# Side-chain swaps in a minibinder against an anti-sigma factor antagonist

The chemical problem at this site was to cover exposed hydrocarbon while accommodating the polar and charged groups mixed in with it. The target, an anti-sigma factor antagonist from Pseudomonadota, presented a largely helical surface, and an 89-residue minibinder lay against it through its second and third helices.

Target sequence: MAMQINTSTAGDKAIIRLAGRFDFNDHRTFKMNYEPLLLLATVKTLEIDMEGIEYLDSSALGMMMLLRERSQAVGKTVVLSKPSSTVAQVLDIANFSKLFTITK

Starting binder: NDEESSERLKEIAKDKGEDAPDYVLMTIGLLRAMKAKAEQGDKKGVAFKVRVLRILKAQTIANLKKLGLDAAVGIVDRMFENIIDIVAQ

The two are predicted to dock like this:
């Protein structure tokens, strides 16, 4: 139910796996997990794996937007993967398909 | 206008604790993205889109209040309503 977050790296990709509820209460935890990845010179891409996400709110959308901005500032890109059909509809309202690469 | 509103939001957040500036940046980014989508003029699912936008607005306003950003509520409310108007036309 509460957000679960795990990070790993493989080659030039860092993967942030999210599950459960991604909402306002998670903003410090999300930031603490992605900030070290932005410092890794070998990482070119941050992938947010959304397969386990059951719920996200406006804050979750904003957190991903801010991550995108901060990643771009250090020459890294953000990819979103495996959103459910329900999550994908919310992402579309926020114009995420234009801002992110979104994969199955 | 949106640039003026964004600058005022940043000013309101300046002295409101360590989380408030980030939350304002998150909110500004989201509003810009949603406005750009609304301006594309896609006419499918208008009722659904308006319903989701009103939920996102309510969530955002509630969180502004939790962060002591009550002065930002009117600005954010107006920015969301502008986007809803674009979607609904």
């Amino acid at each position: 139910m509460a957000m679960q977050i795990n990070t790993s790296t493989a080659g030039d990709k860092a993967i942030i796996r999210l599950a459960g509820r991604f909402d306002f209460n998670d903003h410090r935890t999300f930031k603490m997990n992605y900030e070290p990845l932005l410092l890794l010179a070998t990482v070119k891409t941050l992938e947010i794996d959304m397969e386990g996400i059951e719920y996200l709110d406006s804050s979750a959308l904003g957190m991903m937007m801010l991550l995108r901005e901060r990643s771009q500032a250090v020459g890294k890109t953000v990819v979103l993967s495996k959103p459910s059909s329900t999550v994908a509809q919310v992402l579309d309202i926020a114009n995420f398909s234009k801002l992110f690469t979104i994969t199955k | 206008n949106d640039e003026e509103s964004s600058e005022r939001l940043k000013e309101i957040a300046k002295d409101k604790g360590e989380d408030a500036p980030d939350y304002v940046l998150m909110t500004i980014g989201l509003l810009r993205a949603m406005k750009a989508k609304a301006e594309q003029g896609d006419k499918k699912g208008v009722a659904f889109k308006v319903r989701v936008l009103r939920i996102l607005k309510a969530q955002t306003i509630a969180n502004l209040k939790k962060l002591g950003l009550d002065a930002a509520v009117g600005i954010v409310d107006r920015m969301f309503e502008n986007i809803i108007d674009i979607v609904a036309q």

All structures and all effects on binding described here were computed, not measured. Each variant carried a single swap and was compared with the working design, meaning the best binder so far.

## 1. L53->Y

Binder L53, in helix 3, rested against target I93. The L53->Y variant was predicted to bind more tightly than the starting binder and became the working design.

Tyrosine stayed against I93 and added a hydrogen bond to its backbone. Nearby, the backbone of binder A33 gained a hydrogen bond to target N95, while binder M34 left target A94. The benefit probably came from pairing a nonpolar ring with a hydroxyl able to reach the target's main chain.

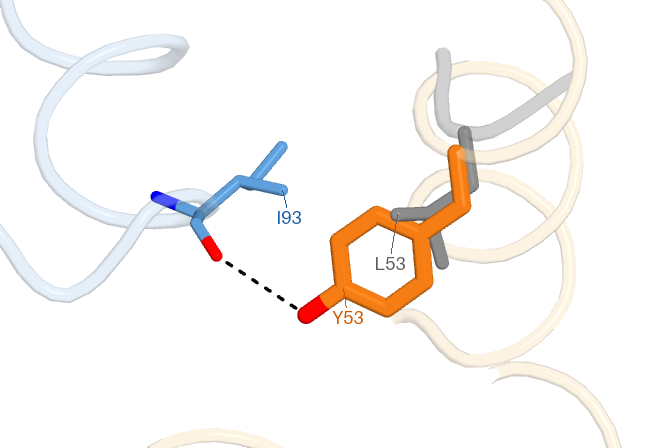
The L53->Y swap beside target I93, with the old side chain in gray, the new one in orange and target residues in blue. The close-ups each come from a single predicted structure, whose polar contacts are dashed; the text follows the consensus of the predictions, so the two can differ.

## 2. D22->M

Binder D22, in helix 2, formed salt bridges with target K31 and R70 and lay against L66. The predicted affinity of the D22->M variant was lower than that of the working design, and the swap was dropped.

Methionine settled against target F24 and H27 instead, and binder L25 lost contact with target L66. The new nonpolar contacts apparently could not replace a carboxylate set between positive charges.

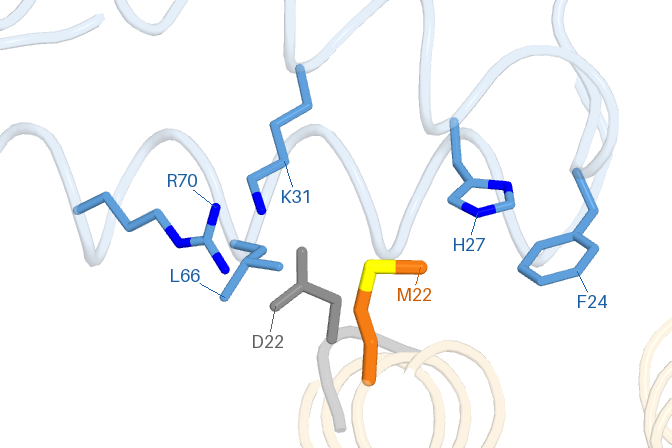
The D22->M swap with target F24, H27, K31, L66 and R70.

## 3. A33->S

Binder A33, in helix 2, touched target M65 and hydrogen-bonded through its backbone to N95. In the model, A33->S made for a worse binder, so alanine stayed.

Serine kept the M65 contact and bonded to the backbone of target A94. However, the bond to N95 disappeared, as did the one from binder Y53 to target I93. Making room for the hydroxyl may have disturbed the neighboring polar contacts.

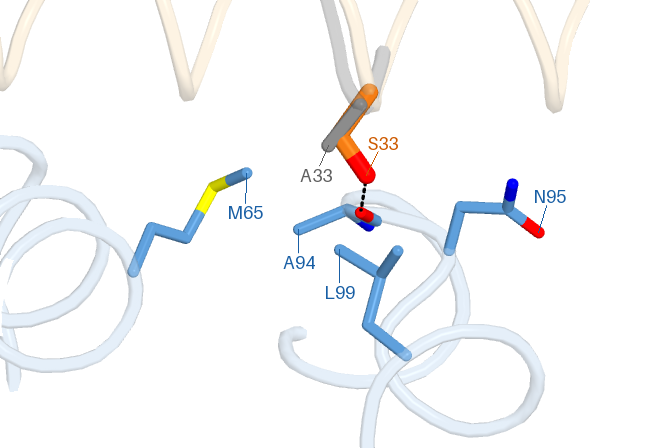
The A33->S swap among target M65, A94, N95 and L99.

## 4. V52->I

Binder V52, in helix 3, also leaned on target I93. The interface computed for V52->I was about as favorable as that of the working design, which remained unchanged.

Isoleucine met the same residue and found no further partner. Either branched hydrocarbon seemed sufficient to cover this side of I93.

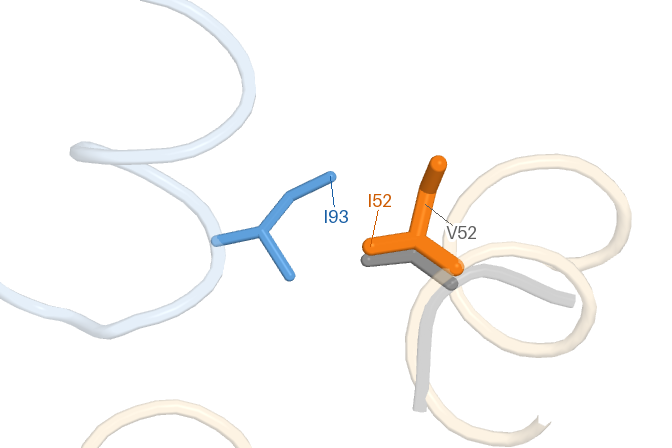
The V52->I swap next to target I93.

## 5. D22->G

This swap removed the side chain of binder D22, which bridged target K31 and R70 and touched L66. The D22->G variant was expected to associate with the target far less readily than the working design and was discarded.

Glycine made no lasting contact, and losses extended to binder L25 against target L66, binder M26 against target S59, and binder Q40 with target N95. As with methionine, the missing charge was the likely cause. Glycine also offered no substitute surface and tends to destabilize helices, which could explain the larger penalty.

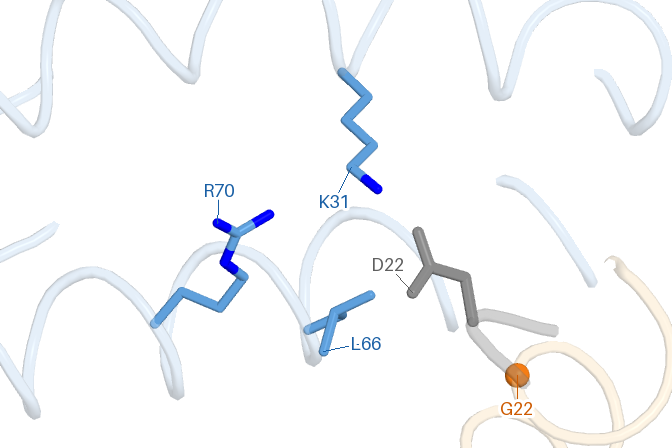
The D22->G swap facing target K31, L66 and R70.

## 6. Q59->K

Binder Q59, in helix 3, lay against target D57 and hydrogen-bonded to Y55 and the backbone of S58. With Q59->K, predicted binding came out much weaker than for the working design, and glutamine was retained.

Lysine touched D57 without forming a salt bridge, and the glutamine's hydrogen bonds were gone. Those from binder A33 and Y53 to the target were lost too. An amide both donates and accepts hydrogen bonds, and the longer, donor-only lysine probably could not reproduce that arrangement.

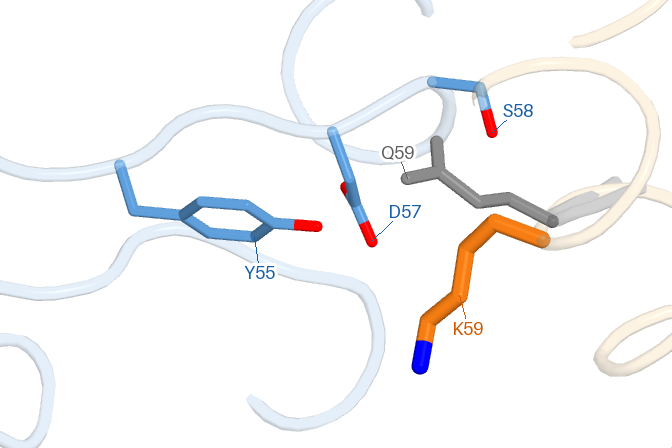
The Q59->K swap near target Y55, D57 and S58.

## 7. Q59->L

Leucine was next placed at binder Q59, the hydrogen-bonding partner of target Y55 and S58. The Q59->L variant was predicted to bind far less tightly than the working design and was not kept.

Leucine preserved only the contact with target D57, and nothing changed elsewhere. Since a charged and a nonpolar replacement fared similarly, the hydrogen bonds that both lacked offered the simplest explanation.

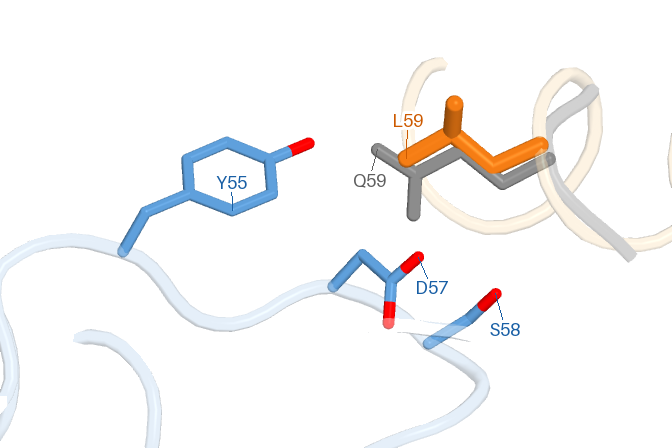
The Q59->L swap with target Y55, D57 and S58.

## 8. D19->N

Binder D19, in helix 2, formed a salt bridge with target R28 and both touched and hydrogen-bonded to H27. The computed affinity of the D19->N variant fell below that of the working design, so aspartate remained.

Asparagine only grazed H27 and lost the salt bridge, although binder D22 picked up a hydrogen bond to that histidine. Because asparagine and aspartate are nearly the same size, the result pointed to a need for negative charge.

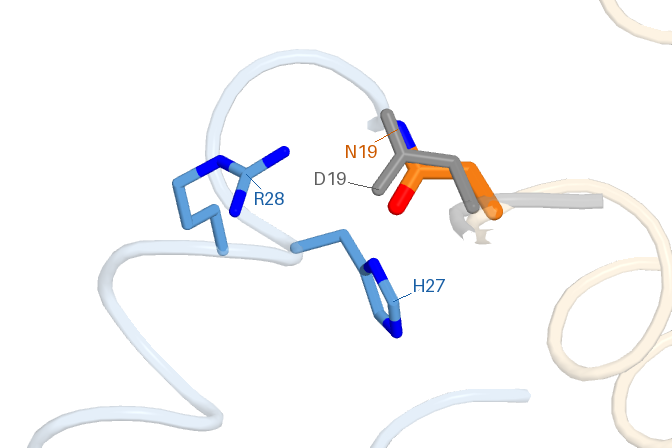
The D19->N swap beside target H27 and R28.

## 9. M26->F

Binder M26, in helix 2, nestled among target S59, G62, M63 and L66. Against this target, M26->F made for a much worse predicted binder and was set aside.

The ring kept G62, M63 and L66 but left S59 and reached target F24 and H27. Binder D22 lost its salt bridges and its contact with target L66. A rigid ring probably fitted poorly where a flexible chain had followed the surface, disturbing its neighbor.

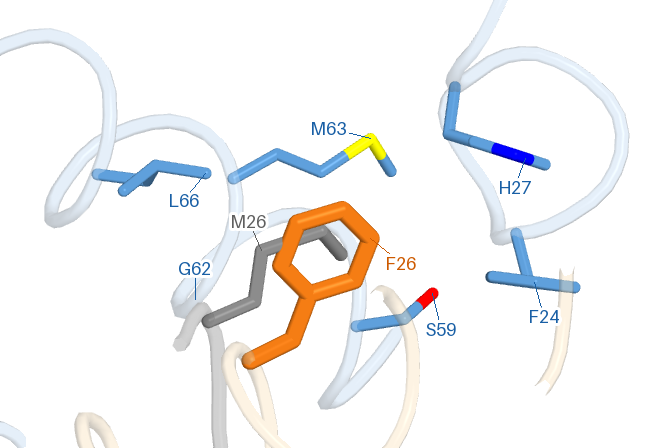
The M26->F swap among target F24, H27, S59, G62, M63 and L66.

## 10. L56->F

Binder L56, in helix 3, covered target S58 and L61. The interface computed for L56->F was more favorable than that of the working design. This variant, carrying both Y53 and F56, became the new working design.

Phenylalanine touched the same residues. Hydrogen bonds appeared from binder Y23 to target S59 and from binder Q59 to target S58, while that from binder A33 to target N95 was lost. The broader ring may have filled the space more completely and seated the nearby polar groups better.

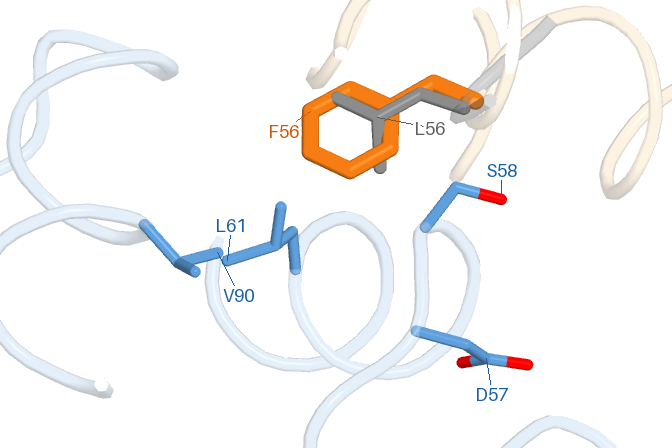
The L56->F swap with target D57, S58, L61 and V90.

## 11. K37->Y

Binder K37, in helix 2, formed a salt bridge with target D92 and lay along N95. The K37->Y variant was expected to associate about as readily as the working design and was not adopted.

Tyrosine hydrogen-bonded to D92, kept N95 and added contact with target I93. The backbone bond from binder A33 to N95 also returned. These gains plausibly offset the lost charge pair.

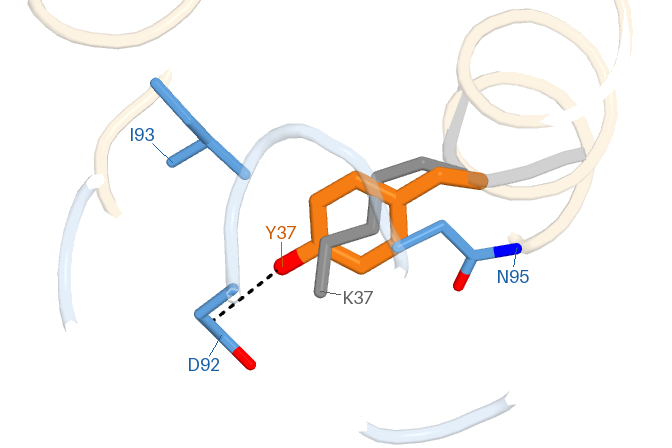
The K37->Y swap near target D92, I93 and N95.

## 12. A33->G

In the working design, binder A33 now touched only target M65. With A33->G, modelled binding came out about equal, and alanine was left in place.

Glycine gave up M65 and merely brushed target A94 and N95. Binder M34, K37 and F48 gained contacts, while binder Y23 lost its hydrogen bond. The methyl group thus seemed dispensable, and the position may have tolerated shrinkage better than an added hydroxyl, although serine had been tried on an earlier design.

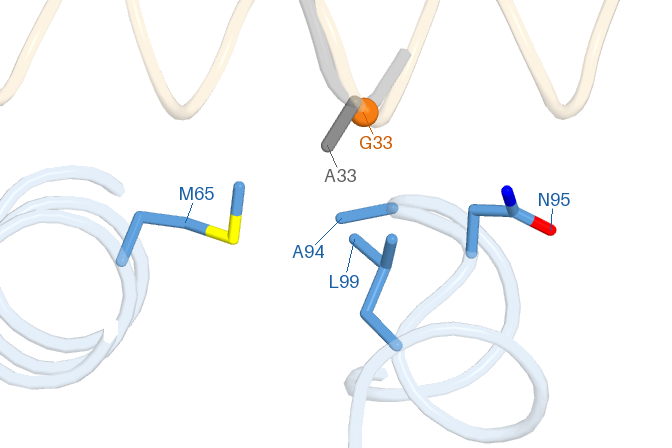
The A33->G swap among target M65, A94, N95 and L99.

## 13. Q40->E

Binder Q40, in helix 2, hydrogen-bonded to target N95. The Q40->E variant was predicted to bind about as tightly as the working design, which stood.

Glutamate exchanged that bond for a salt bridge with target K98. Charge pairs must compete with water, and this one was apparently worth no more than the interaction it replaced.

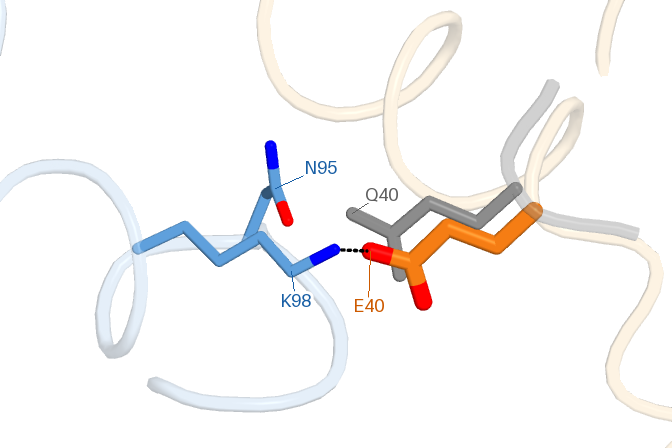
The Q40->E swap with target N95 and K98.

## 14. L67->V

Binder L67, in helix 3, rested on target F24. The computed affinity of the L67->V variant was essentially that of the working design, and leucine stayed.

Valine still reached F24, suggesting that a shorter hydrocarbon sufficed. Elsewhere, changes ran both ways: binder K37 gained a hydrogen bond to the backbone of target D92, while binder Q59 lost the recently added one to target S58.

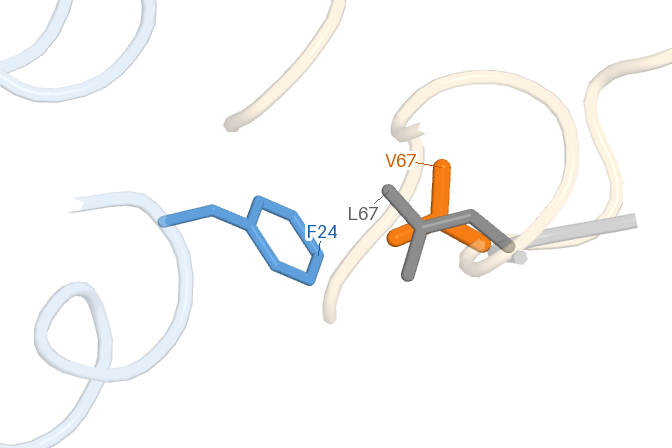
The L67->V swap against target F24.

## 15. M26->F

Phenylalanine was tried again at binder M26, now with F56 present. The methionine still contacted target S59, G62, M63 and L66. Here M26->F made for a far worse predicted binder and was rejected.

The ring again left S59 and reached target H27. Binder Y23 and N63 lost their hydrogen bonds to target S59, and binder D22 left target L66. The salt bridges of D22 survived this time, so poor fit seemed a better explanation for both results than lost charge pairs alone.

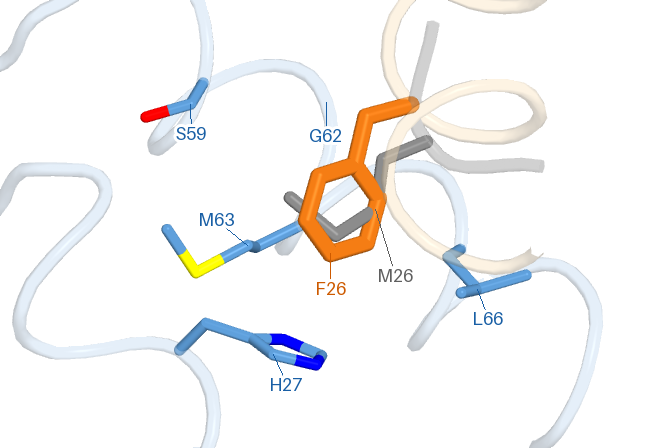
The M26->F swap with target H27, S59, G62, M63 and L66.

## 16. F48->A

Binder F48, in helix 3, lay against target I93. The interface modelled for F48->A roughly matched that of the working design, and the swap was not carried forward.

Alanine had no persistent target contact, while binder K37 gained a hydrogen bond to the backbone of target D92. The ring probably contributed little because binder V52 and Y53 already covered I93.

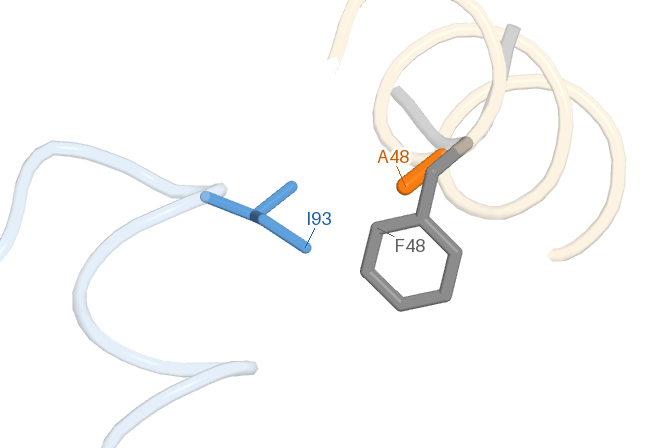
The F48->A swap beside target I93.

## 17. M26->Y

Tyrosine replaced binder M26 in its seat among target S59, G62, M63 and L66. The M26->Y variant was expected to associate less readily than the working design, so methionine was kept.

Like phenylalanine, tyrosine left S59 and cost binder D22 its contact with target L66. Binder Y23 also lost its bond to target S59. The new ring touched target F24 and H27 and hydrogen-bonded to the latter, which may explain why the penalty was milder than with phenylalanine.

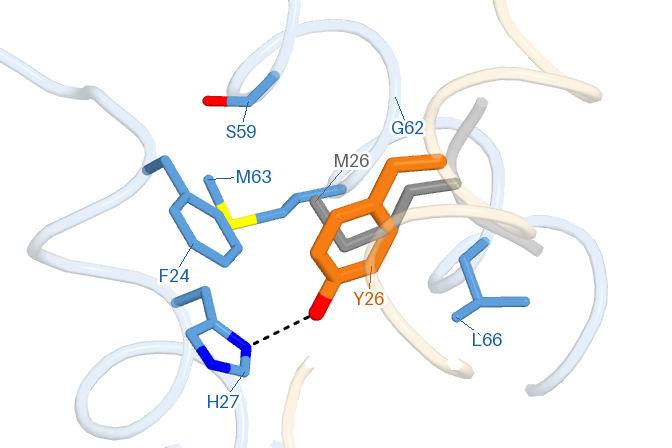
The M26->Y swap among target F24, H27, S59, G62, M63 and L66.

## 18. F48->K

Lysine was introduced at binder F48, whose only partner was target I93. With F48->K, predicted binding came out about equal to that of the working design, which was retained.

Lysine kept the I93 contact and hydrogen-bonded to target Q89, and binder K37 again reached the backbone of target D92. Aromatic, small and charged residues had all fared alike, suggesting a peripheral position.

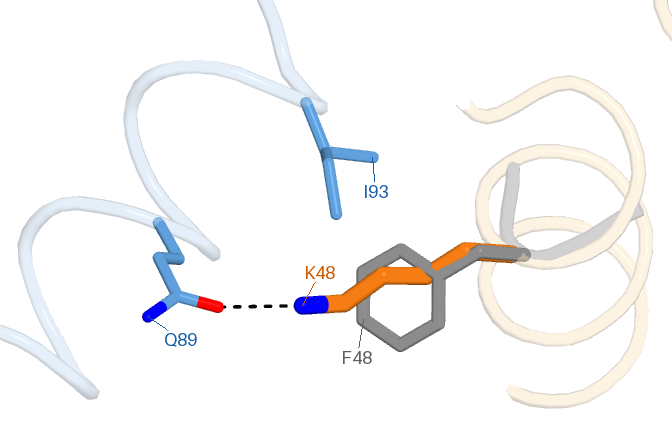
The F48->K swap with target Q89 and I93.

## The final design

The best design overall was variant 10, carrying L53->Y and L56->F. It was predicted to bind far better than the starting binder, and its interface was modelled with confidence.

Final binder: NDEESSERLKEIAKDKGEDAPDYVLMTIGLLRAMKAKAEQGDKKGVAFKVRVYRIFKAQTIANLKKLGLDAAVGIVDRMFENIIDIVAQ

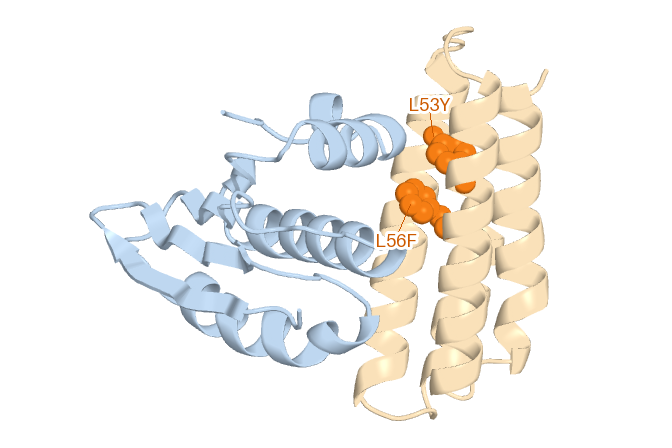
The whole final complex, with the target in pale blue, the binder in pale orange and the side chains that differ from the start as orange spheres.

## What the predictions favor for this target

On binder helix 2, the predictions favored aspartates at positions 19 and 22, the first facing target H27 and R28 and the second pairing with target K31 and R70. Flexible methionine at binder position 26 suited the surface around target S59, G62, M63 and L66.

On helix 3, they favored glutamine at position 59 for its hydrogen bonds to target Y55 and S58. Aromatic residues improved on leucine at position 53, where tyrosine reached both the side chain and backbone of target I93, and at position 56, where phenylalanine covered target S58 and L61. Binder positions 37, 40, 48, 52 and 67 tolerated the swaps tried, and position 33 accepted alanine or glycine.

The changes to avoid, by these predictions, were removing the binder's negative charge at 19 or 22, placing a ring at 26, adding a hydroxyl at 33, and giving up the hydrogen-bonding amide at 59.